# Designing a minibinder for a Mesomycoplasma Smr/MutS family protein

The target is an Smr/MutS family protein from Mesomycoplasma, or possibly one domain of it.

Target sequence: MNNNWDRKYTIDLHGQNSDDAIIKLSNALFSFSNNENLDELEIIVGKGTGVLKIFIRDFLEKEGHFFIETEERDSFIVLKNNLKW

Starting binder: QSERAELRAIARRLLSMLERLKARLENGEPIELTPEEMDFIQRYLDRVRNPSARNKFRYLMRRAAENRAQ

The two are predicted to dock like this:
Amino acid sequence: MNNNWDRKYTIDLHGQNSDDAIIKLSNALFSFSNNENLDELEIIVGKGTGVLKIFIRDFLEKEGHFFIETEERDSFIVLKNNLKW
Amino acid sequence: QSERAELRAIARRLLSMLERLKARLENGEPIELTPEEMDFIQRYLDRVRNPSARNKFRYLMRRAAENRAQ
Repeated sequence: MNNNWDRKYTIDLHGQNSDDAIIKLSNALFSFSNNENLDELEIIVGKGTGVLKIFIRDFLEKEGHFFIETEERDSFIVLKNNLKW
Repeated sequence: QSERAELRAIARRLLSMLERLKARLENGEPIELTPEEMDFIQRYLDRVRNPSARNKFRYLMRRAAENRAQ
């Protein structure tokens, strides 16, 4: 049973400080990786001062996630994948 | 419709291409990319925010170019 409208997960971190944001992001990434029905996670960071965006970008890169950034919503879109090289 | 939807589609296509090429490499099969696929990767490679994935794309493109030169 494949439910396409349930394959995306969205979290909103705008306005949060880095400590609270990383806790919420870590929980979301854990849930994302453990739910085989999800293939996309969107992380909304907002415009703000840009500090949160830089912090989240560095975290996602350090963790090795496959993602893109959108300017339209000031967000990151992480795609689930099985790439292990 | 929106730029966000377009970016998501681009990212999914890149991921799909990478998974296909990885499978061929693991099976010892030739790495093949059409000129259109090669152009697509080169155009959007900088949007991939994983250095390991970017390095793998560069390697696979090199292998595809070598195969075509045969």

All structures and binding effects here are model predictions, so experiments might show something different.

## Round 1

The binder's F57, in helix 3, makes no steady contact with the target. What does F57L do to binding?

Result: It is predicted to impair binding and is dropped. The binder can no longer be placed with confidence. Target contacts do not explain this, though the ring may support the binder's own fold.

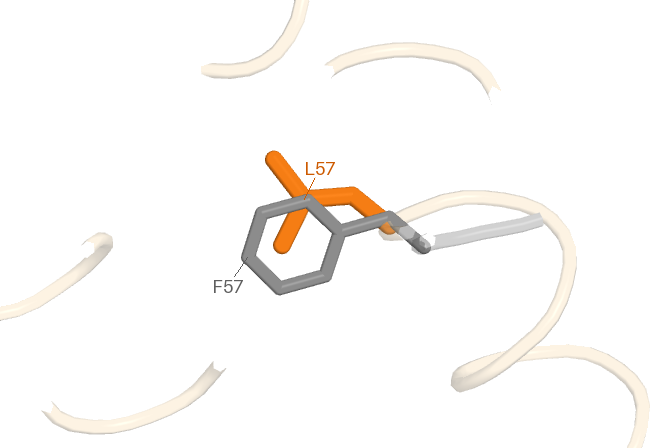
F57L, with the old side chain gray and the new one orange; target residues, blue in other close-ups, are too distant to appear. The close-ups each come from a single predicted structure, whose polar contacts are dashed; the text follows the consensus of the predictions, so the two can differ.

## Round 2

In helix 1, the binder's L14 grazes target F66, while its E19 brushes target N81, N82 and L83. What happens when the binder carries L14G and E19K?

Result: Predicted binding deteriorates sharply, and neither change stays. No reliable pose emerges. Glycine may weaken the helix, or the charge reversal may be unwelcome, but their effects cannot be separated.

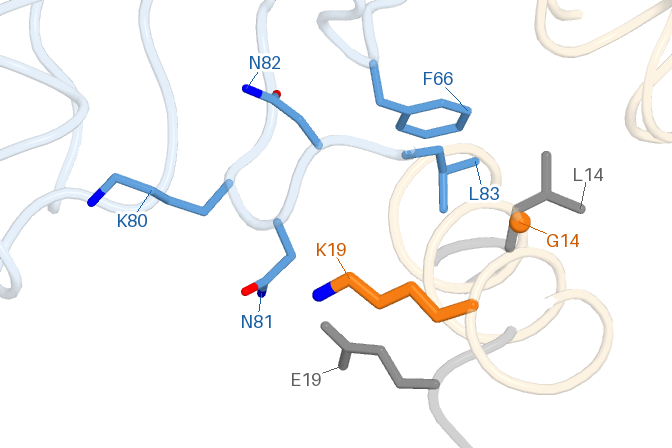
L14G and E19K beside target F66, N81, N82 and L83.

## Round 3

The binder's L18, in helix 1, rests against target L83 and W85. What is the expected affinity change for L18Y?

Result: A predicted decrease, so leucine stays. The binder's placement becomes uncertain, perhaps because a bulky ring with a polar tip fits this hydrophobic spot poorly.

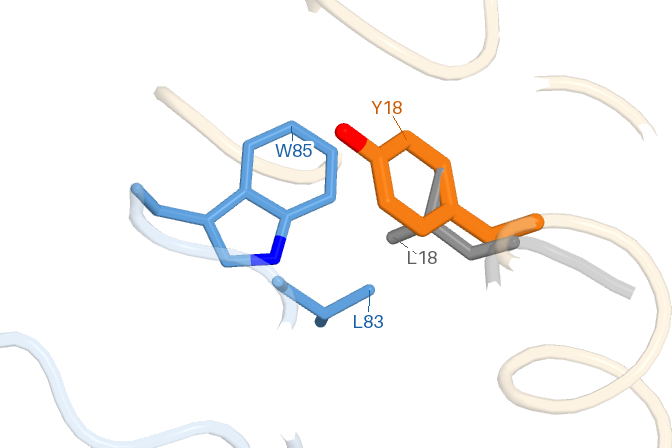
L18Y with target L83 and W85.

## Round 4

The binder's L7, in helix 1, leans on target T70. What does L7K do to binding?

Result: It enhances modelled binding, giving the best design so far. The lysine hydrogen-bonds to the backbone of target E69, suggesting that this strand suits a polar partner. Farther along, binder E19 gains a hydrogen bond to the backbone of target N82, although binder R12 loses its salt bridge to target D39.

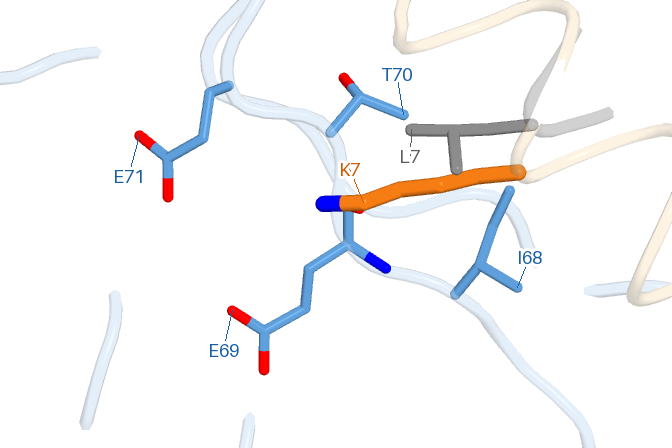
L7K alongside target I68, E69, T70 and E71.

## Round 5

In helix 1, binder K7 bonds to the target's E69 backbone, while binder R12 lies against target L79 and forms a salt bridge with target E40. What happens with K7L and R12H?

Result: Binding is expected to deteriorate greatly, and both changes are discarded. No dependable pose is found. Since K7L merely restores the starting residue, suspicion falls on R12H: histidine is shorter and mostly neutral, a poor substitute in a salt bridge.

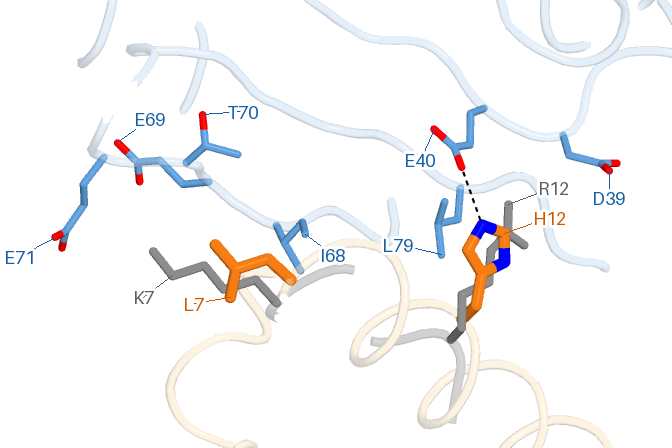
K7L and R12H near target D39, E40, E69, T70 and L79.

## Round 6

The binder's loop residue R49 forms salt bridges with target E61 and E69, touches target F67, and sits near the target's positive R57. How should R49K affect affinity?

Result: A decrease is predicted, and the change is dropped. Lysine only skims target F67 and E69. It plausibly retains the cost of a positive charge here without arginine's compensating salt bridges.

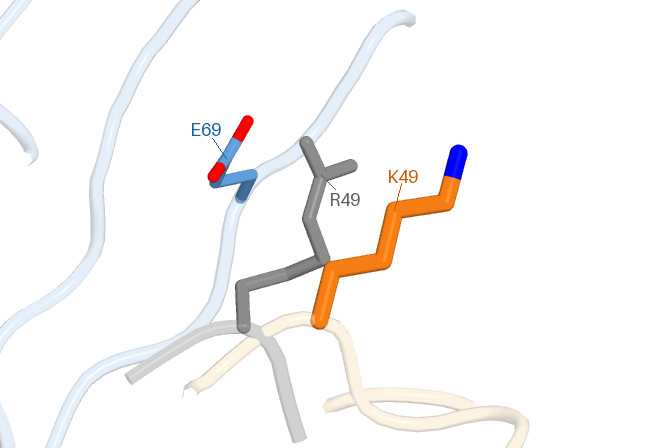
R49K near target E69, with the old binder laid onto the new pose.

## Round 7

Binder R49 therefore still bridges target E61 and E69, close to target R57. What does R49A do to binding?

Result: It enhances predicted binding and joins the best design so far. Alanine nestles against target F66, and binder N50 gains a hydrogen bond to target E61. Unlike lysine, alanine sheds both length and charge, which may let the loop settle well enough to outweigh the lost salt bridges.

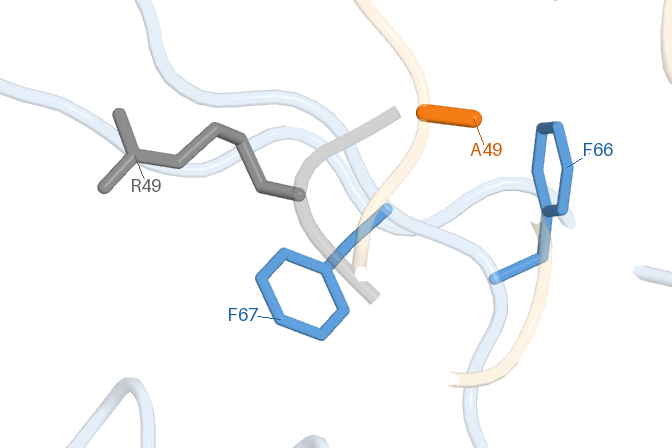
R49A near target F66 and F67, with the old binder laid onto the new pose.

## Round 8

Binder E3, in helix 1, touches target T70 and hydrogen-bonds to the backbone of target E71 and E72, despite sharing their charge. Binder P51, in helix 3, meets target E61. What happens with E3Q and P51H?

Result: Predicted binding stays about level, and the pair is not kept. Glutamine only grazes target E72, while histidine's backbone hydrogen-bonds to target E61. Losses and gains may cancel.

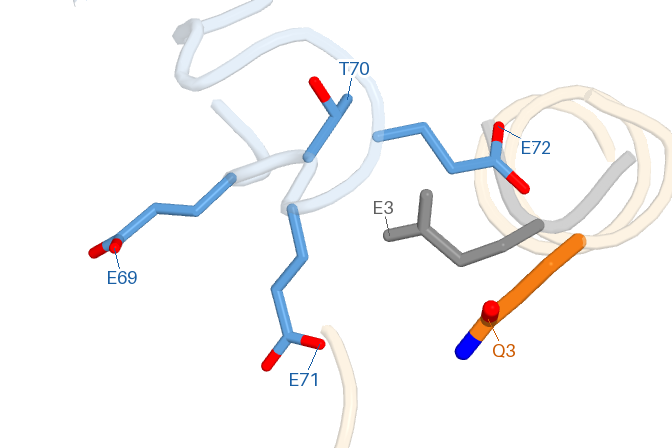
E3Q beside target E69, T70, E71 and E72.

## Round 9

Binder I41, in helix 2, has no lasting target contact, and binder A53, in helix 3, touches target F66. What affinity change is expected for I41A with A53H?

Result: A computed increase, so both carry forward. Histidine spreads across target H65, F66 and L83, and binder K22 gains a hydrogen bond to the backbone of target K84. Binder A41 stays out of contact. The broader packing may help, but an indirect effect of I41A is also possible.

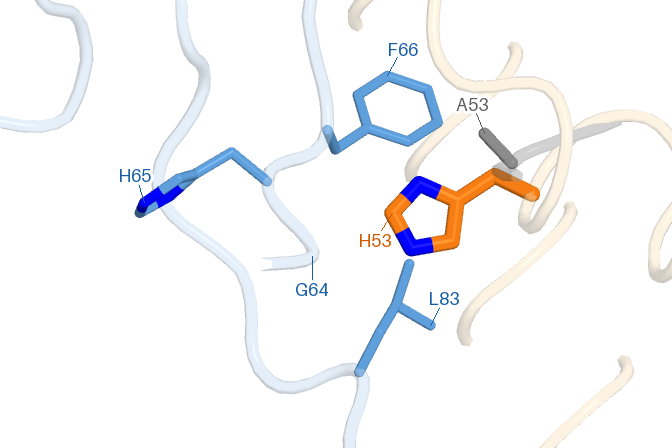
A53H with target G64, H65, F66 and L83.

## Round 10

Binder R47, in helix 2, now only brushes target F67 and I68, while binder P51 rests on target E61. What do R47V and P51R do to binding?

Result: They are predicted to enhance it, and both enter the best design so far. The new arginine forms a salt bridge with target E61 and also hydrogen-bonds to it through its backbone, while valine's contacts remain faint. The charge pairing is a plausible reason, though neither change is tested alone.

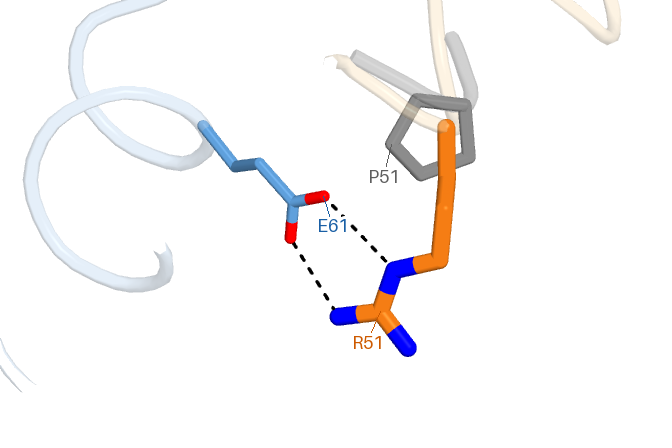
P51R next to target E61.

## Round 11

Binder K22, in helix 1, lies along target L83, K84 and W85 and hydrogen-bonds to the K84 backbone. What happens when the binder carries K22V?

Result: Modelled binding stays roughly level, so lysine remains. Valine touches only target W85, which binder H53 now also reaches. The lysine's hydrogen bond appears dispensable.

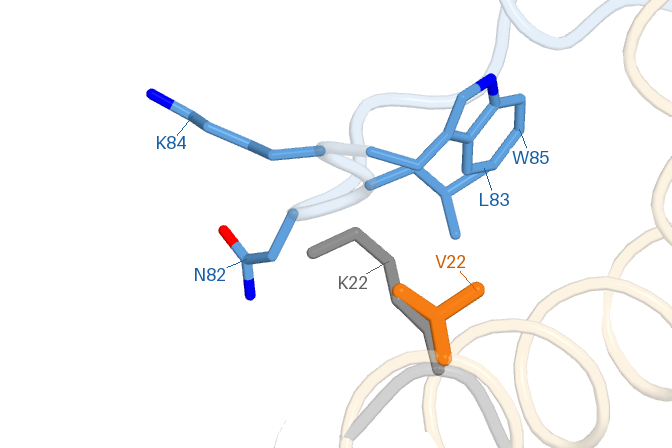
K22V near target N82, L83, K84 and W85.

## Round 12

Binder L15, in helix 1, sits among target F66, L79, N81 and L83. What is the expected affinity change for L15F?

Result: A large predicted decrease, and leucine stays. Phenylalanine keeps the other neighbors but loses target L79, and binder R12 no longer presses against target E40. The rigid ring may fit this hollow poorly and shift the helix.

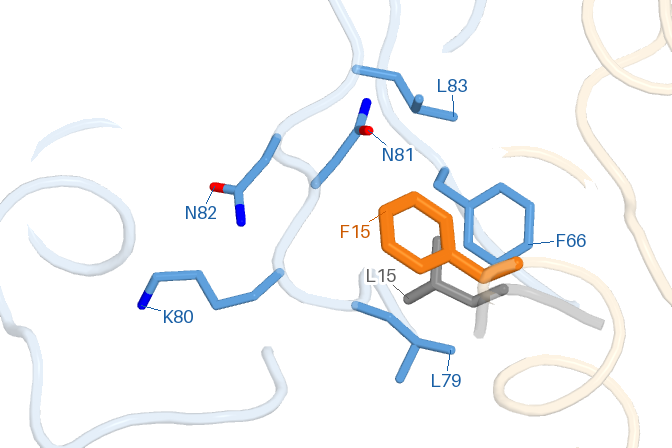
L15F among target F66, L79, N81 and L83.

## Round 13

Binder E19, in helix 1, bonds to the backbone of target N82 and touches target L83. The binder's loop residue V48 contacts target F66. What do E19S and V48W do to binding?

Result: They severely impair predicted binding and are discarded. Serine loses the hydrogen bond, while tryptophan still meets target F66. Binder L15 also parts from target L83, and binder R51 loses its salt bridge. Either the shorter side chain or the bulkier one could be unsettling the interface.

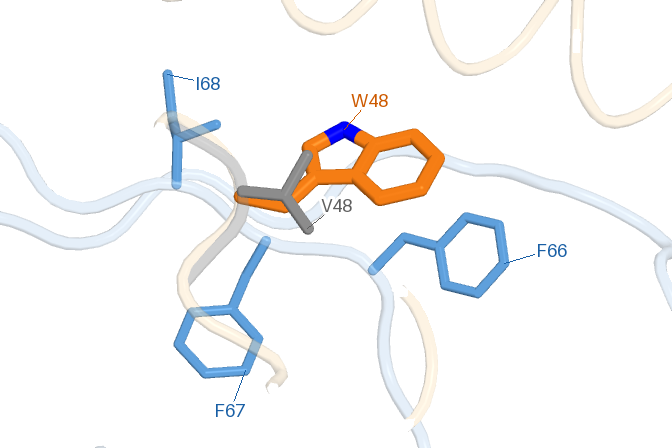
V48W beside target F66, F67 and I68.

## Round 14

Binder K22 still spans target L83, K84 and W85, with a hydrogen bond to the K84 backbone. What happens with K22F?

Result: Binding is expected to stay about level, and the change is not adopted. Phenylalanine covers the same residues without the hydrogen bond. Together with valine, it suggests that nonpolar contact with target W85 is enough here.

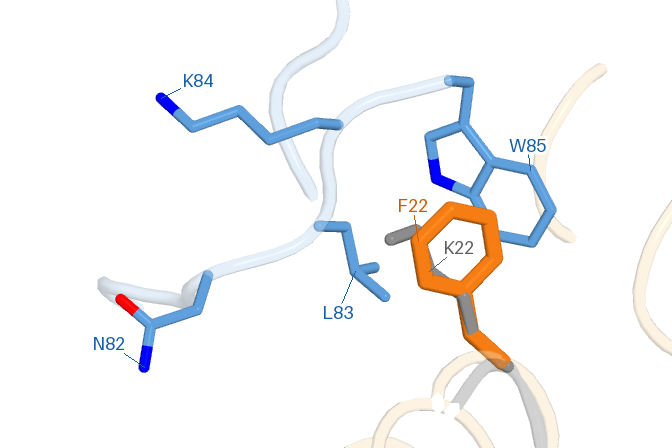
K22F with target N82, L83, K84 and W85.

## Round 15

In helix 1, binder K7 and K22 bond to the target backbone at E69 and K84, respectively. How should K7Y with K22R affect affinity?

Result: A decrease is predicted, so both lysines stay. Arginine preserves the contacts at position 22, but tyrosine loses the hydrogen bond and merely skims target I68. Binder S2 and E3 also lose contacts. This points toward K7Y, without isolating it.

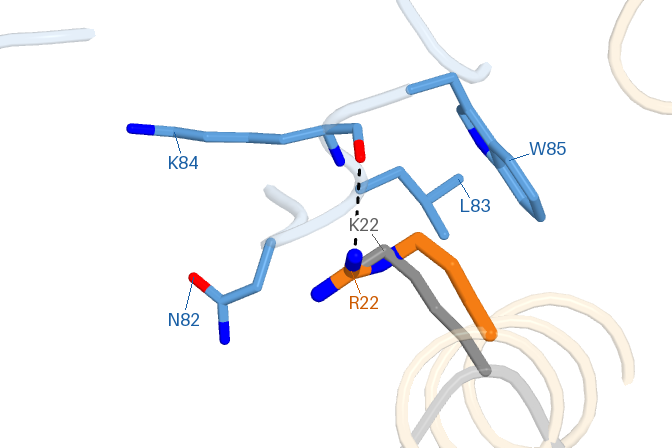
K22R alongside target N82, L83, K84 and W85.

## Round 16

Binder R8, in helix 1, forms a salt bridge with target E40 and touches target I77, near the target's positive K8. The binder's loop residue N50 contacts target E61 and F67 and bonds to the target's H65 backbone. What do R8L and N50S do to binding?

Result: They leave computed binding essentially unchanged and are not kept. Leucine lies against target E40, I68 and L79, and serine pairs backbone to backbone with target F67. These gains may offset the salt bridges lost at binder positions 8 and 51.

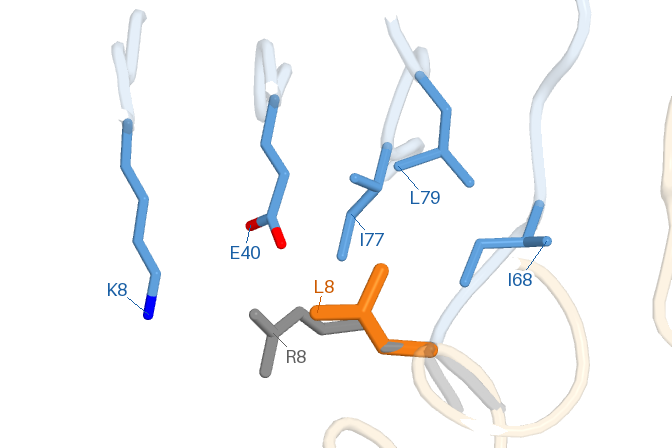
R8L near target K8, E40, I68, I77 and L79.

## The best design

The overall best design comes from round 10 and carries L7K, I41A, R47V, R49A, P51R and A53H. It is predicted to bind far better than the start, with a confidently modelled interface.

Final sequence: QSERAEKRAIARRLLSMLERLKARLENGEPIELTPEEMDFAQRYLDVVANRSHRNKFRYLMRRAAENRAQ

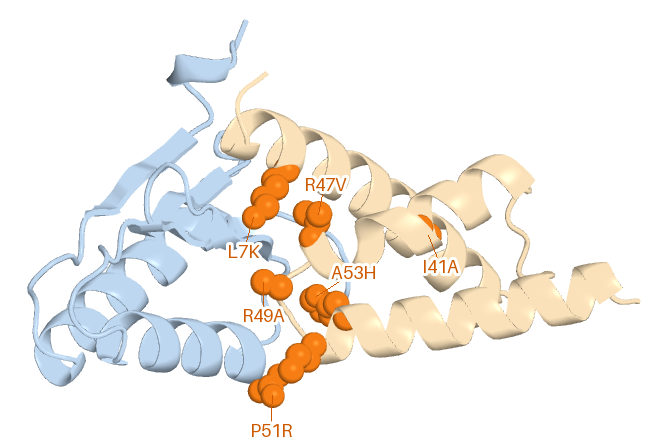
The final complex, with the target pale blue, the binder pale orange and side chains that differ from the start as orange spheres.

## What this target wants from a binder

The predictions favor leucines at binder positions 15 and 18, against the target's hydrophobic patch of F66, L79, L83 and W85. Around them, helix 1 does best with long polar side chains: K7 for the target's E69 backbone, R12 for target E40, and possibly E19 for the target's N82 backbone. Binder position 22 is forgiving, accepting lysine, valine or phenylalanine against target W85.

In the binder's loop, the favored residue at 49 is a small alanine, which in the final design pairs backbone to backbone with target F67. In helix 3, the best design has R51 facing target E61 and H53 against target H65 and F66, though each arrives with another change.

The predictions argue against aromatic replacements at binder positions 15 and 18, lysine at 49, and leucine at 57, even though that position lies off the interface. L14G, E19K, R12H, E19S, V48W and K7Y also look best avoided, with less certainty because each is tried only in a pair.